# Designing a minibinder against an alpha/beta fold hydrolase

The target is an alpha/beta fold hydrolase from Pseudomonadota.

Target sequence: MEGIGRSLVAAGHKTNYHEAGQGEALFLLHGSGPGVSGWSNWARSMPAFSDKWRVIVPDIAGFGFTELKDDVKYDIKLWVAHLVDIMDALDIDQASFVGNSFGGALAIGLAVFAPERVKRLVLLGTPAGEFVQTAGLRGAWEYEPSLDNMRELMALFPLIRP

Starting binder: SREELIEELKELFDEANEVLEIMMKIERKLTDEWDELSEDEKNMLSFRYIQANKEFMKIRQRIIETAKKMQ

The predicted pose of the binder on its target:
Amino acid sequence: MEGIGRSLVAAGHKTNYHEAGQGEALFLLHGSGPGVSGWSNWARSMPAFSDKWRVIVPDIAGFGFTELKDDVKYDIKLWVAHLVDIMDALDIDQASFVGNSFGGALAIGLAVFAPERVKRLVLLGTPAGEFVQTAGLRGAWEYEPSLDNMRELMALFPLIRP
Amino acid sequence: SREELIEELKELFDEANEVLEIMMKIERKLTDEWDELSEDEKNMLSFRYIQANKEFMKIRQRIIETAKKMQ
């Protein structure tokens, strides 16, 4: 089960995440889609960052292997609170964020609702992994940027500082 | 002003939240009921998801453009 990493509780959700490397904290935020997880979006990209950063790849609440609760209304404000709670649980005061598609909107939401927690933002303009028409057969959608493609995309979207 | 841009972003978040709610409901149905859905139902739900995602991506682009004005 490659998509299952470590676990913590954040915003009342049993939260799945992956962690690698040491140094300043860098969050890699996945996009949306049935079966999408931090692992499906970022596993191949993590080595490009983990030699210099403490890389955190969460499954956002309601996605991947993090809890989905029937009695919760999921919106950007809740997802920002979830990310802040992950930071608190990991003893991270401030972090930089790379956001893919949906994750990009959440990164900007973090800068709006919790600007003191955000050091830098990198926003991807190209959506992670296109929805394959038959992807629902397996319930998984994948984002697979190459290492070179990631560096090019990061250069196209300047960092947004709070 | 920065305050005007923040308020614009919050309005765009509200628009995004409406579309994201639809997308999550479809994801939940596909995940929870996959084995019980006909192929026609799977295709219809997948198509609706794709259309909602296109709307979300338009809103996301507006969020990014507004956020860039704050740099």

All structures and binding effects here are computed predictions, not laboratory measurements.

## The binder's second helix

Binder Ile64 rests against target Leu123. If we mutate Ile64 to Lys, do we lose predicted affinity? Yes, it falls, and we keep the starting design. Lys64 still meets Leu123, but a charge probably suits this nonpolar neighbour poorly. Binder Phe13 also loses contact with target Ile108.

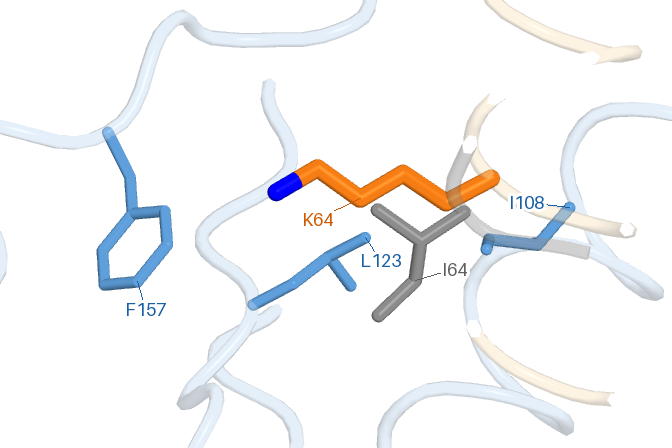
Ile64 to Lys near target Ile108, Leu123 and Phe157, with the old side chain gray, the new one orange and target residues blue. In every panel, a dashed line is a polar contact in that particular model; only those that persist from model to model count as bonds in the text.

Binder Ile63 touches target Ile108. Is the Ile63 to Phe candidate expected to keep, gain or lose binding? It is likely to lose a great deal, and is dropped. No reliable bound arrangement emerges, perhaps because a rigid ring is too bulky beside this target helix.

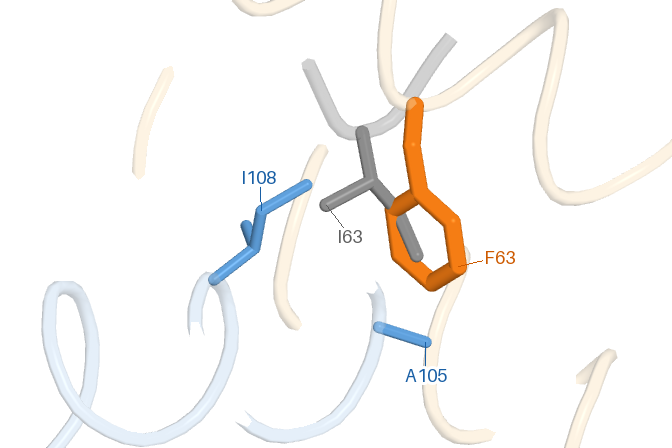
Ile63 to Phe, with target Ala105 and Ile108.

Binder Tyr49 hydrogen-bonds to target Ser32 and the Gly33 backbone, and lies against Gly33, Pro34 and Trp141. Is predicted binding tighter or looser after Tyr49 to Trp? Tighter, making this the best design so far. The binder shifts, Trp49 retains only the packing on Gly33, and binder Trp34 leaves target Gly136 and Leu137. These contacts do not explain the gain.

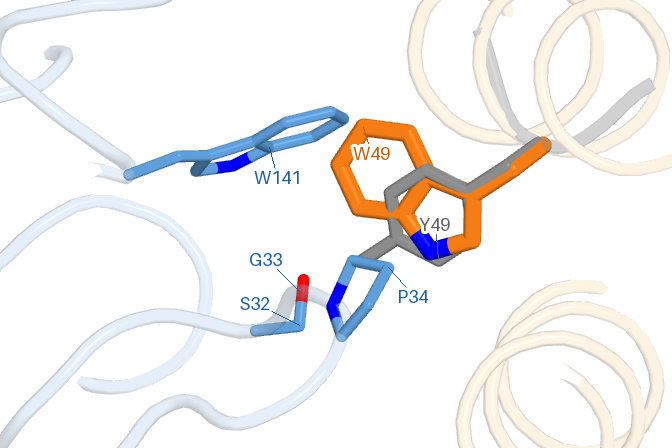
Tyr49 to Trp near target Ser32, Gly33, Pro34 and Trp141, with the old binder overlaid on the new pose.

## Around the target's aromatic residues and Ser101

Binder Leu20 sits against target Trp79 and Phe102. Is predicted binding preserved in the Leu20 to Arg candidate? No, it is greatly reduced, so Leu20 stays. Arginine keeps both contacts and adds a hydrogen bond to target Ser32, which probably cannot repay the cost of burying a charge.

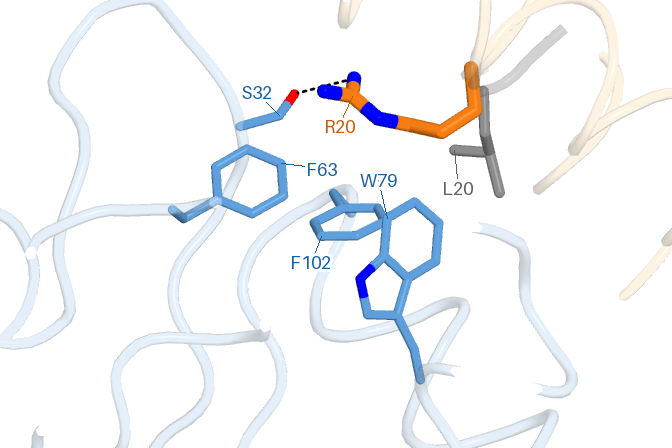
Leu20 to Arg among target Ser32, Phe63, Trp79 and Phe102.

Binder Lys10 touches target Phe113, while binder Arg60 touches Ser101 and hydrogen-bonds to the backbones of Ser101 and Leu124. With Lys10 to Glu and Arg60 to Tyr, is the candidate predicted to bind more tightly than the best design so far? Yes, much more tightly, and both mutations carry forward.

In a shifted pose, Glu10 still meets Phe113. Tyr60 keeps the Leu124 hydrogen bond and covers target Ser101, Gly104 and Ala105, while binder Phe56 and Met57 also reach Ser101. A flat ring may suit these small residues, though this pair alone cannot show which mutation helps.

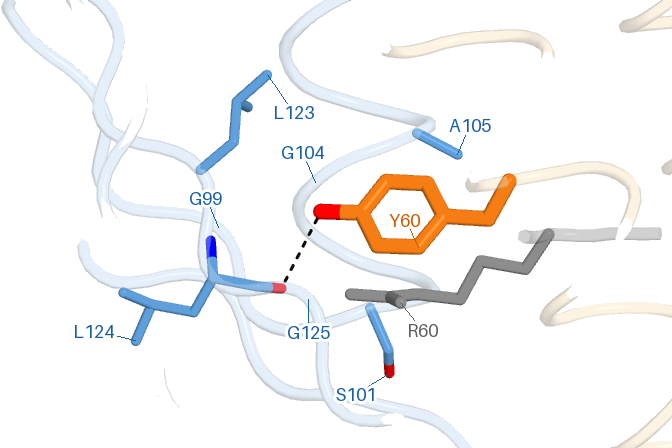
Arg60 to Tyr, with target Ser101, Gly104, Ala105 and Leu124.

Binder Glu10 now lies against target Phe113. Would adopting Glu10 to Met improve our predicted binding? No, it is a lateral change, and Glu10 remains. Methionine touches the same ring, and as the binder shifts, its Arg28 gains a salt bridge to target Asp70 while its Phe13 loses Val112. Position 10 seems not to require a negative charge.

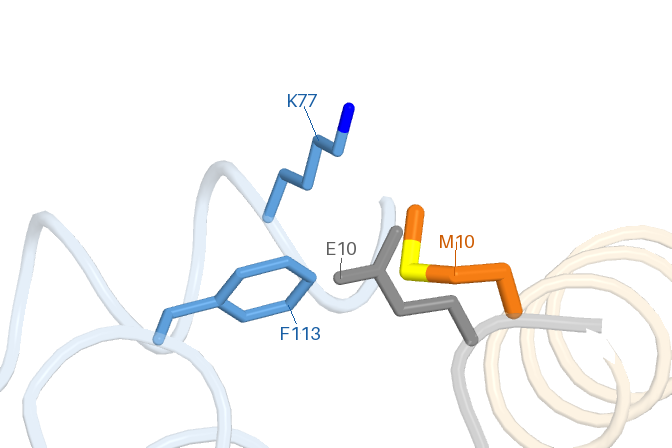
Glu10 to Met beside target Lys77 and Phe113.

Binder Tyr60 covers target Ser101, Gly104 and Ala105 and hydrogen-bonds to the Leu124 backbone. If we mutate Tyr60 to Arg, do we lose predicted affinity? Yes, it drops, so we retain Tyr60. Arginine recovers its backbone hydrogen bond to Ser101 but no longer packs against Gly104 or Ala105. This isolates tyrosine as a contributor to the earlier gain, probably through its broader packing.

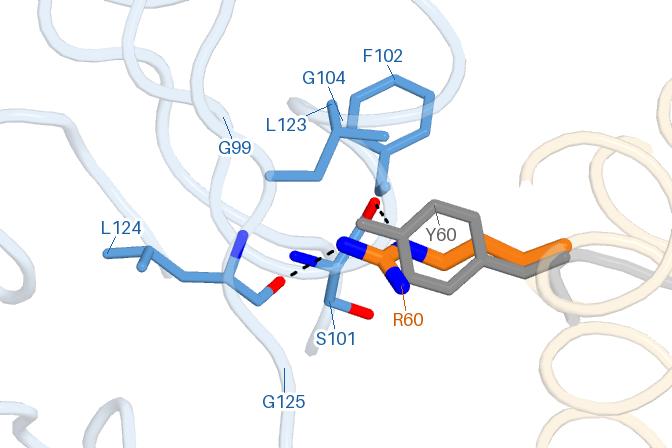
Tyr60 to Arg, with target Ser101, Gly104 and Leu124.

Binder Phe13 nestles among target Ile76, Ile108, Gly109, Val112 and Phe113, and binder Leu20 meets Trp79 and Phe102. Should we expect Phe13 to Ser with Leu20 to Ala to keep, gain or lose binding? A large loss is likely, and neither is kept. The candidate has no dependable placement on the target. Shrinking both side chains presumably strips away hydrophobic packing, though their shares cannot be separated.

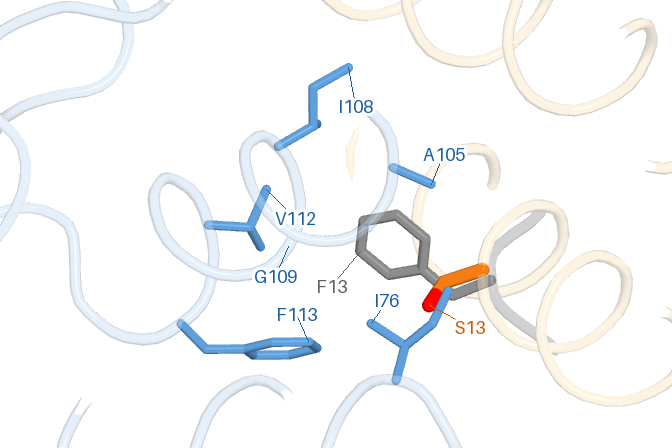
Phe13 to Ser, overlaid on the earlier design's pose, with target Ile76, Ile108, Gly109, Val112 and Phe113.

## The target's loops at Gly33 and Ser101

Binder Glu27 hydrogen-bonds to the target's Gly33 backbone and touches Gly33 and Pro34. Is modelled binding tighter or looser after Glu27 to Pro? Looser, so Glu27 stays. The pose moves, and Pro27 touches only Pro34. Losing the hydrogen bond may matter, as may proline's tendency to distort a helix.

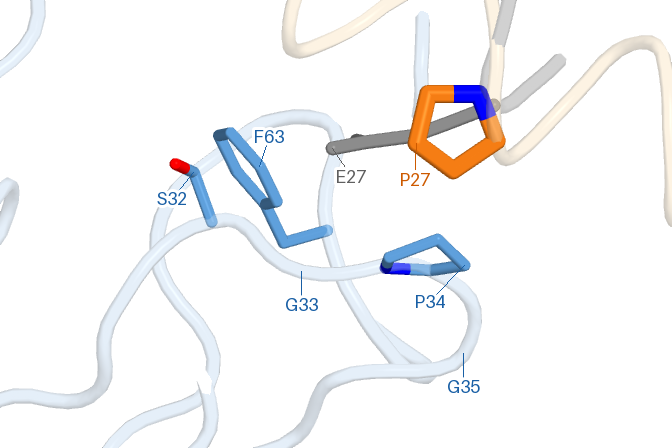
Glu27 to Pro beside target Ser32, Gly33 and Pro34.

Binder Asn53 grazes target Ser32 and Phe131, while binder Phe56 presses against Ser101 and Phe102. Is predicted binding preserved with Asn53 to Leu and Phe56 to Met? No, it is sharply reduced, and both are discarded. No convincing complex is predicted. Losing the aromatic ring could be responsible, but so could replacing the polar asparagine.

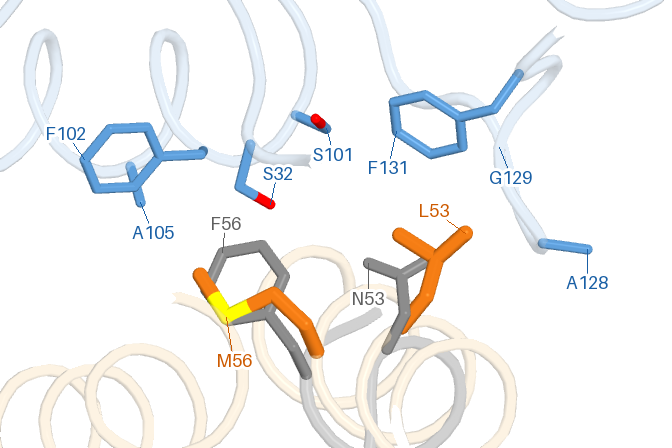
Asn53 to Leu and Phe56 to Met, overlaid on the earlier design's pose, with target Ser32, Ser101, Phe102 and Phe131.

## Along the target's Ala105 helix

Binder Leu9 brushes target Ile108 and Val112, and binder Met70 has no consistent target contact. Is a candidate with Leu9 to Gln and Met70 to Leu predicted to bind more tightly than the best design so far? No, far less tightly, so we leave both out. The binder shifts, Gln9 skims Val112, and Leu70 makes no lasting contact. Such light contacts do not account for so large a loss; packing within the binder might.

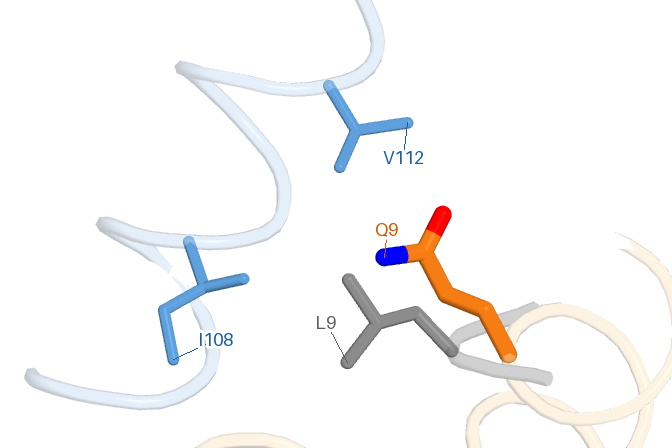
Leu9 to Gln near target Ile108 and Val112.

Binder Ala16 only just reaches target Ile76. Would switching to the Ala16 to Leu candidate improve predicted binding? No, it is a sideways step, and Ala16 remains. Leucine grazes target Ile76 and Ala105, while binder Phe13 loses Val112 and binder Met57 loses Ser101. The extra bulk seems tolerated without adding useful packing.

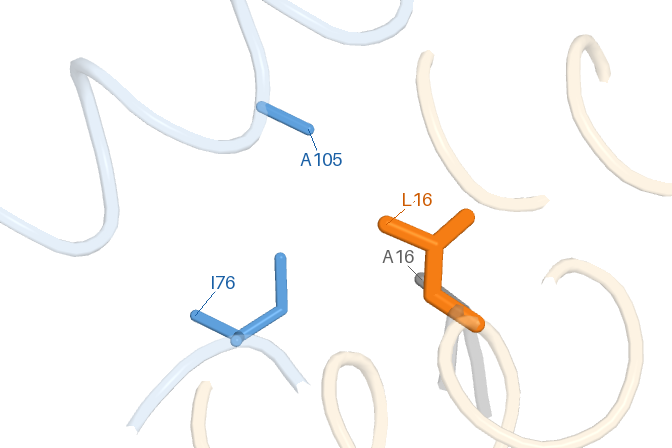
Ala16 to Leu, with target Ile76 and Ala105.

Binder Ile63 still lies against target Ile108. If we mutate Ile63 to Met, do we lose predicted affinity? No, we gain it, and this becomes the best design so far. Met63 packs against target Ala105 instead. Binder Phe56 also reaches Ala105 and binder Leu9 settles onto Val112, although binder Ala67 leaves Ile108. A flexible, unbranched chain may fit where isoleucine fits less well and phenylalanine cannot.

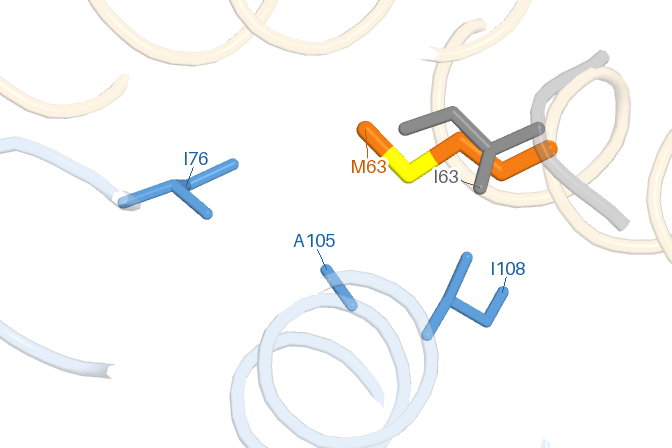
Ile63 to Met, with target Ile76, Ala105 and Ile108.

## From target Gly125 to Trp141

Binder Ile50 touches target Gln133, and binder Met57 touches Ser101. Are Ile50 to Met and Met57 to His together expected to keep, gain or lose binding? They are likely to keep it, so the best design so far stands. In a shifted pose, Met50 has no stable contact, while His57 hydrogen-bonds to target Ser101 and the Gly125 backbone and meets Pro127. The new bonds may merely replace bonds to water, or the two mutations may offset each other.

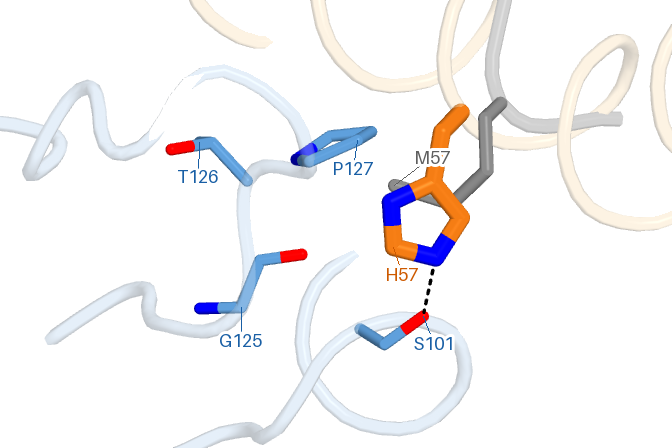
Met57 to His, with target Ser101, Gly125, Thr126 and Pro127.

Binder Trp49 now rests on target Ser32, Gly33 and Trp141. Do we predict tighter or looser binding after Trp49 to Met? Looser, and Trp49 is retained. Methionine holds no steady contact, and binder Glu27 loses its hydrogen bond to Gly33. A broad ring probably helps seat the binder against this loop.

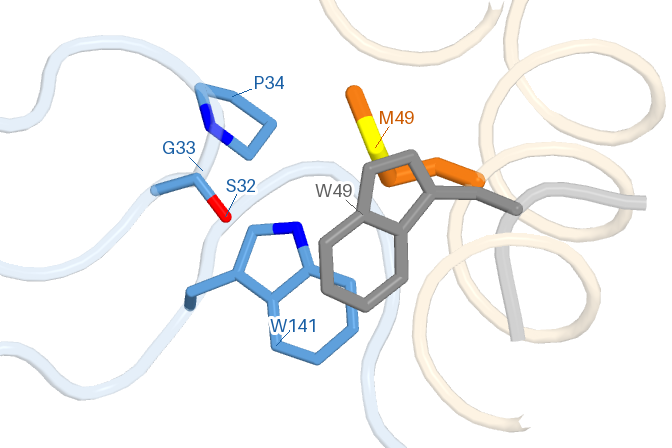
Trp49 to Met among target Ser32, Gly33, Pro34 and Trp141.

Binder Trp34 leans on target Leu137. Is predicted binding preserved in the Trp34 to Tyr candidate? Yes, essentially, though with no gain Trp34 stays. Tyrosine makes no persistent target contact, suggesting that the Leu137 contact contributes little.

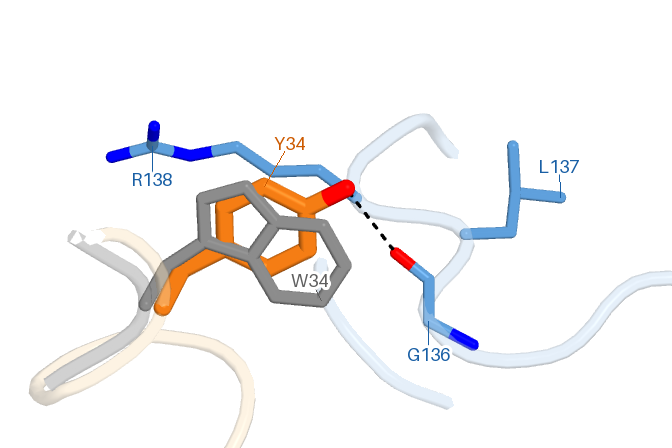
Trp34 to Tyr beside target Gly136, Leu137 and Arg138.

Binder Trp34 and Ile50 touch target Leu137 and Gln133, respectively. With both Trp34 to Tyr and Ile50 to Gln, is the candidate predicted to bind more tightly than the best design so far? No, about as tightly, and neither is adopted. The binder shifts and neither new side chain stays in contact, so both positions appear peripheral.

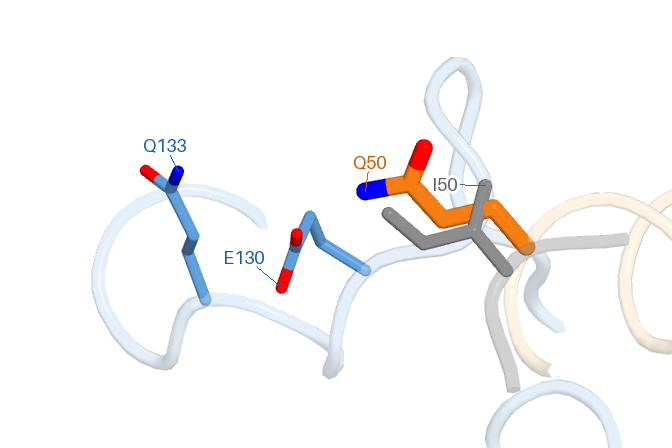
Ile50 to Gln near target Glu130 and Gln133.

## What the target wants from a binder

The best design overall carries Lys10 to Glu, Tyr49 to Trp, Arg60 to Tyr and Ile63 to Met. It has a confidently modelled interface and is predicted to bind far better than the starting design.

Final binder: SREELIEELEELFDEANEVLEIMMKIERKLTDEWDELSEDEKNMLSFRWIQANKEFMKIYQRMIETAKKMQ

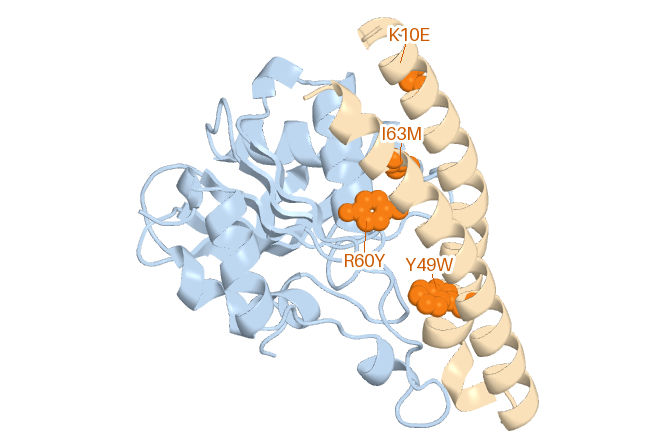
The whole final complex, with the target pale blue, the binder pale orange and side chains that differ from the start as orange spheres.

On the binder's first helix, the predictions favor retaining hydrophobic Phe13 in the patch around target Ile108 and Phe113, Leu20 against Trp79 and Phe102, and Glu27 bonded to the Gly33 backbone. On the second, they favor tryptophan at 49 against the Gly33 loop, tyrosine at 60 across Ser101, Gly104 and Ala105, and flexible methionine at 63. Binder Phe13, Phe56, Asn53, Leu9 and Met70 look safest unchanged, though each was mutated only in a pair.

Binder positions 10, 16, 34, 50 and 57 tolerate the alternatives tried on the best design so far, apart from the unresolved role of Lys10. The predictions disfavor positive charge at 20, 60 and 64, proline at 27, methionine at 49 and phenylalanine at 63. Overall, they favor well-fitted nonpolar and aromatic side chains over extra hydrogen bonds.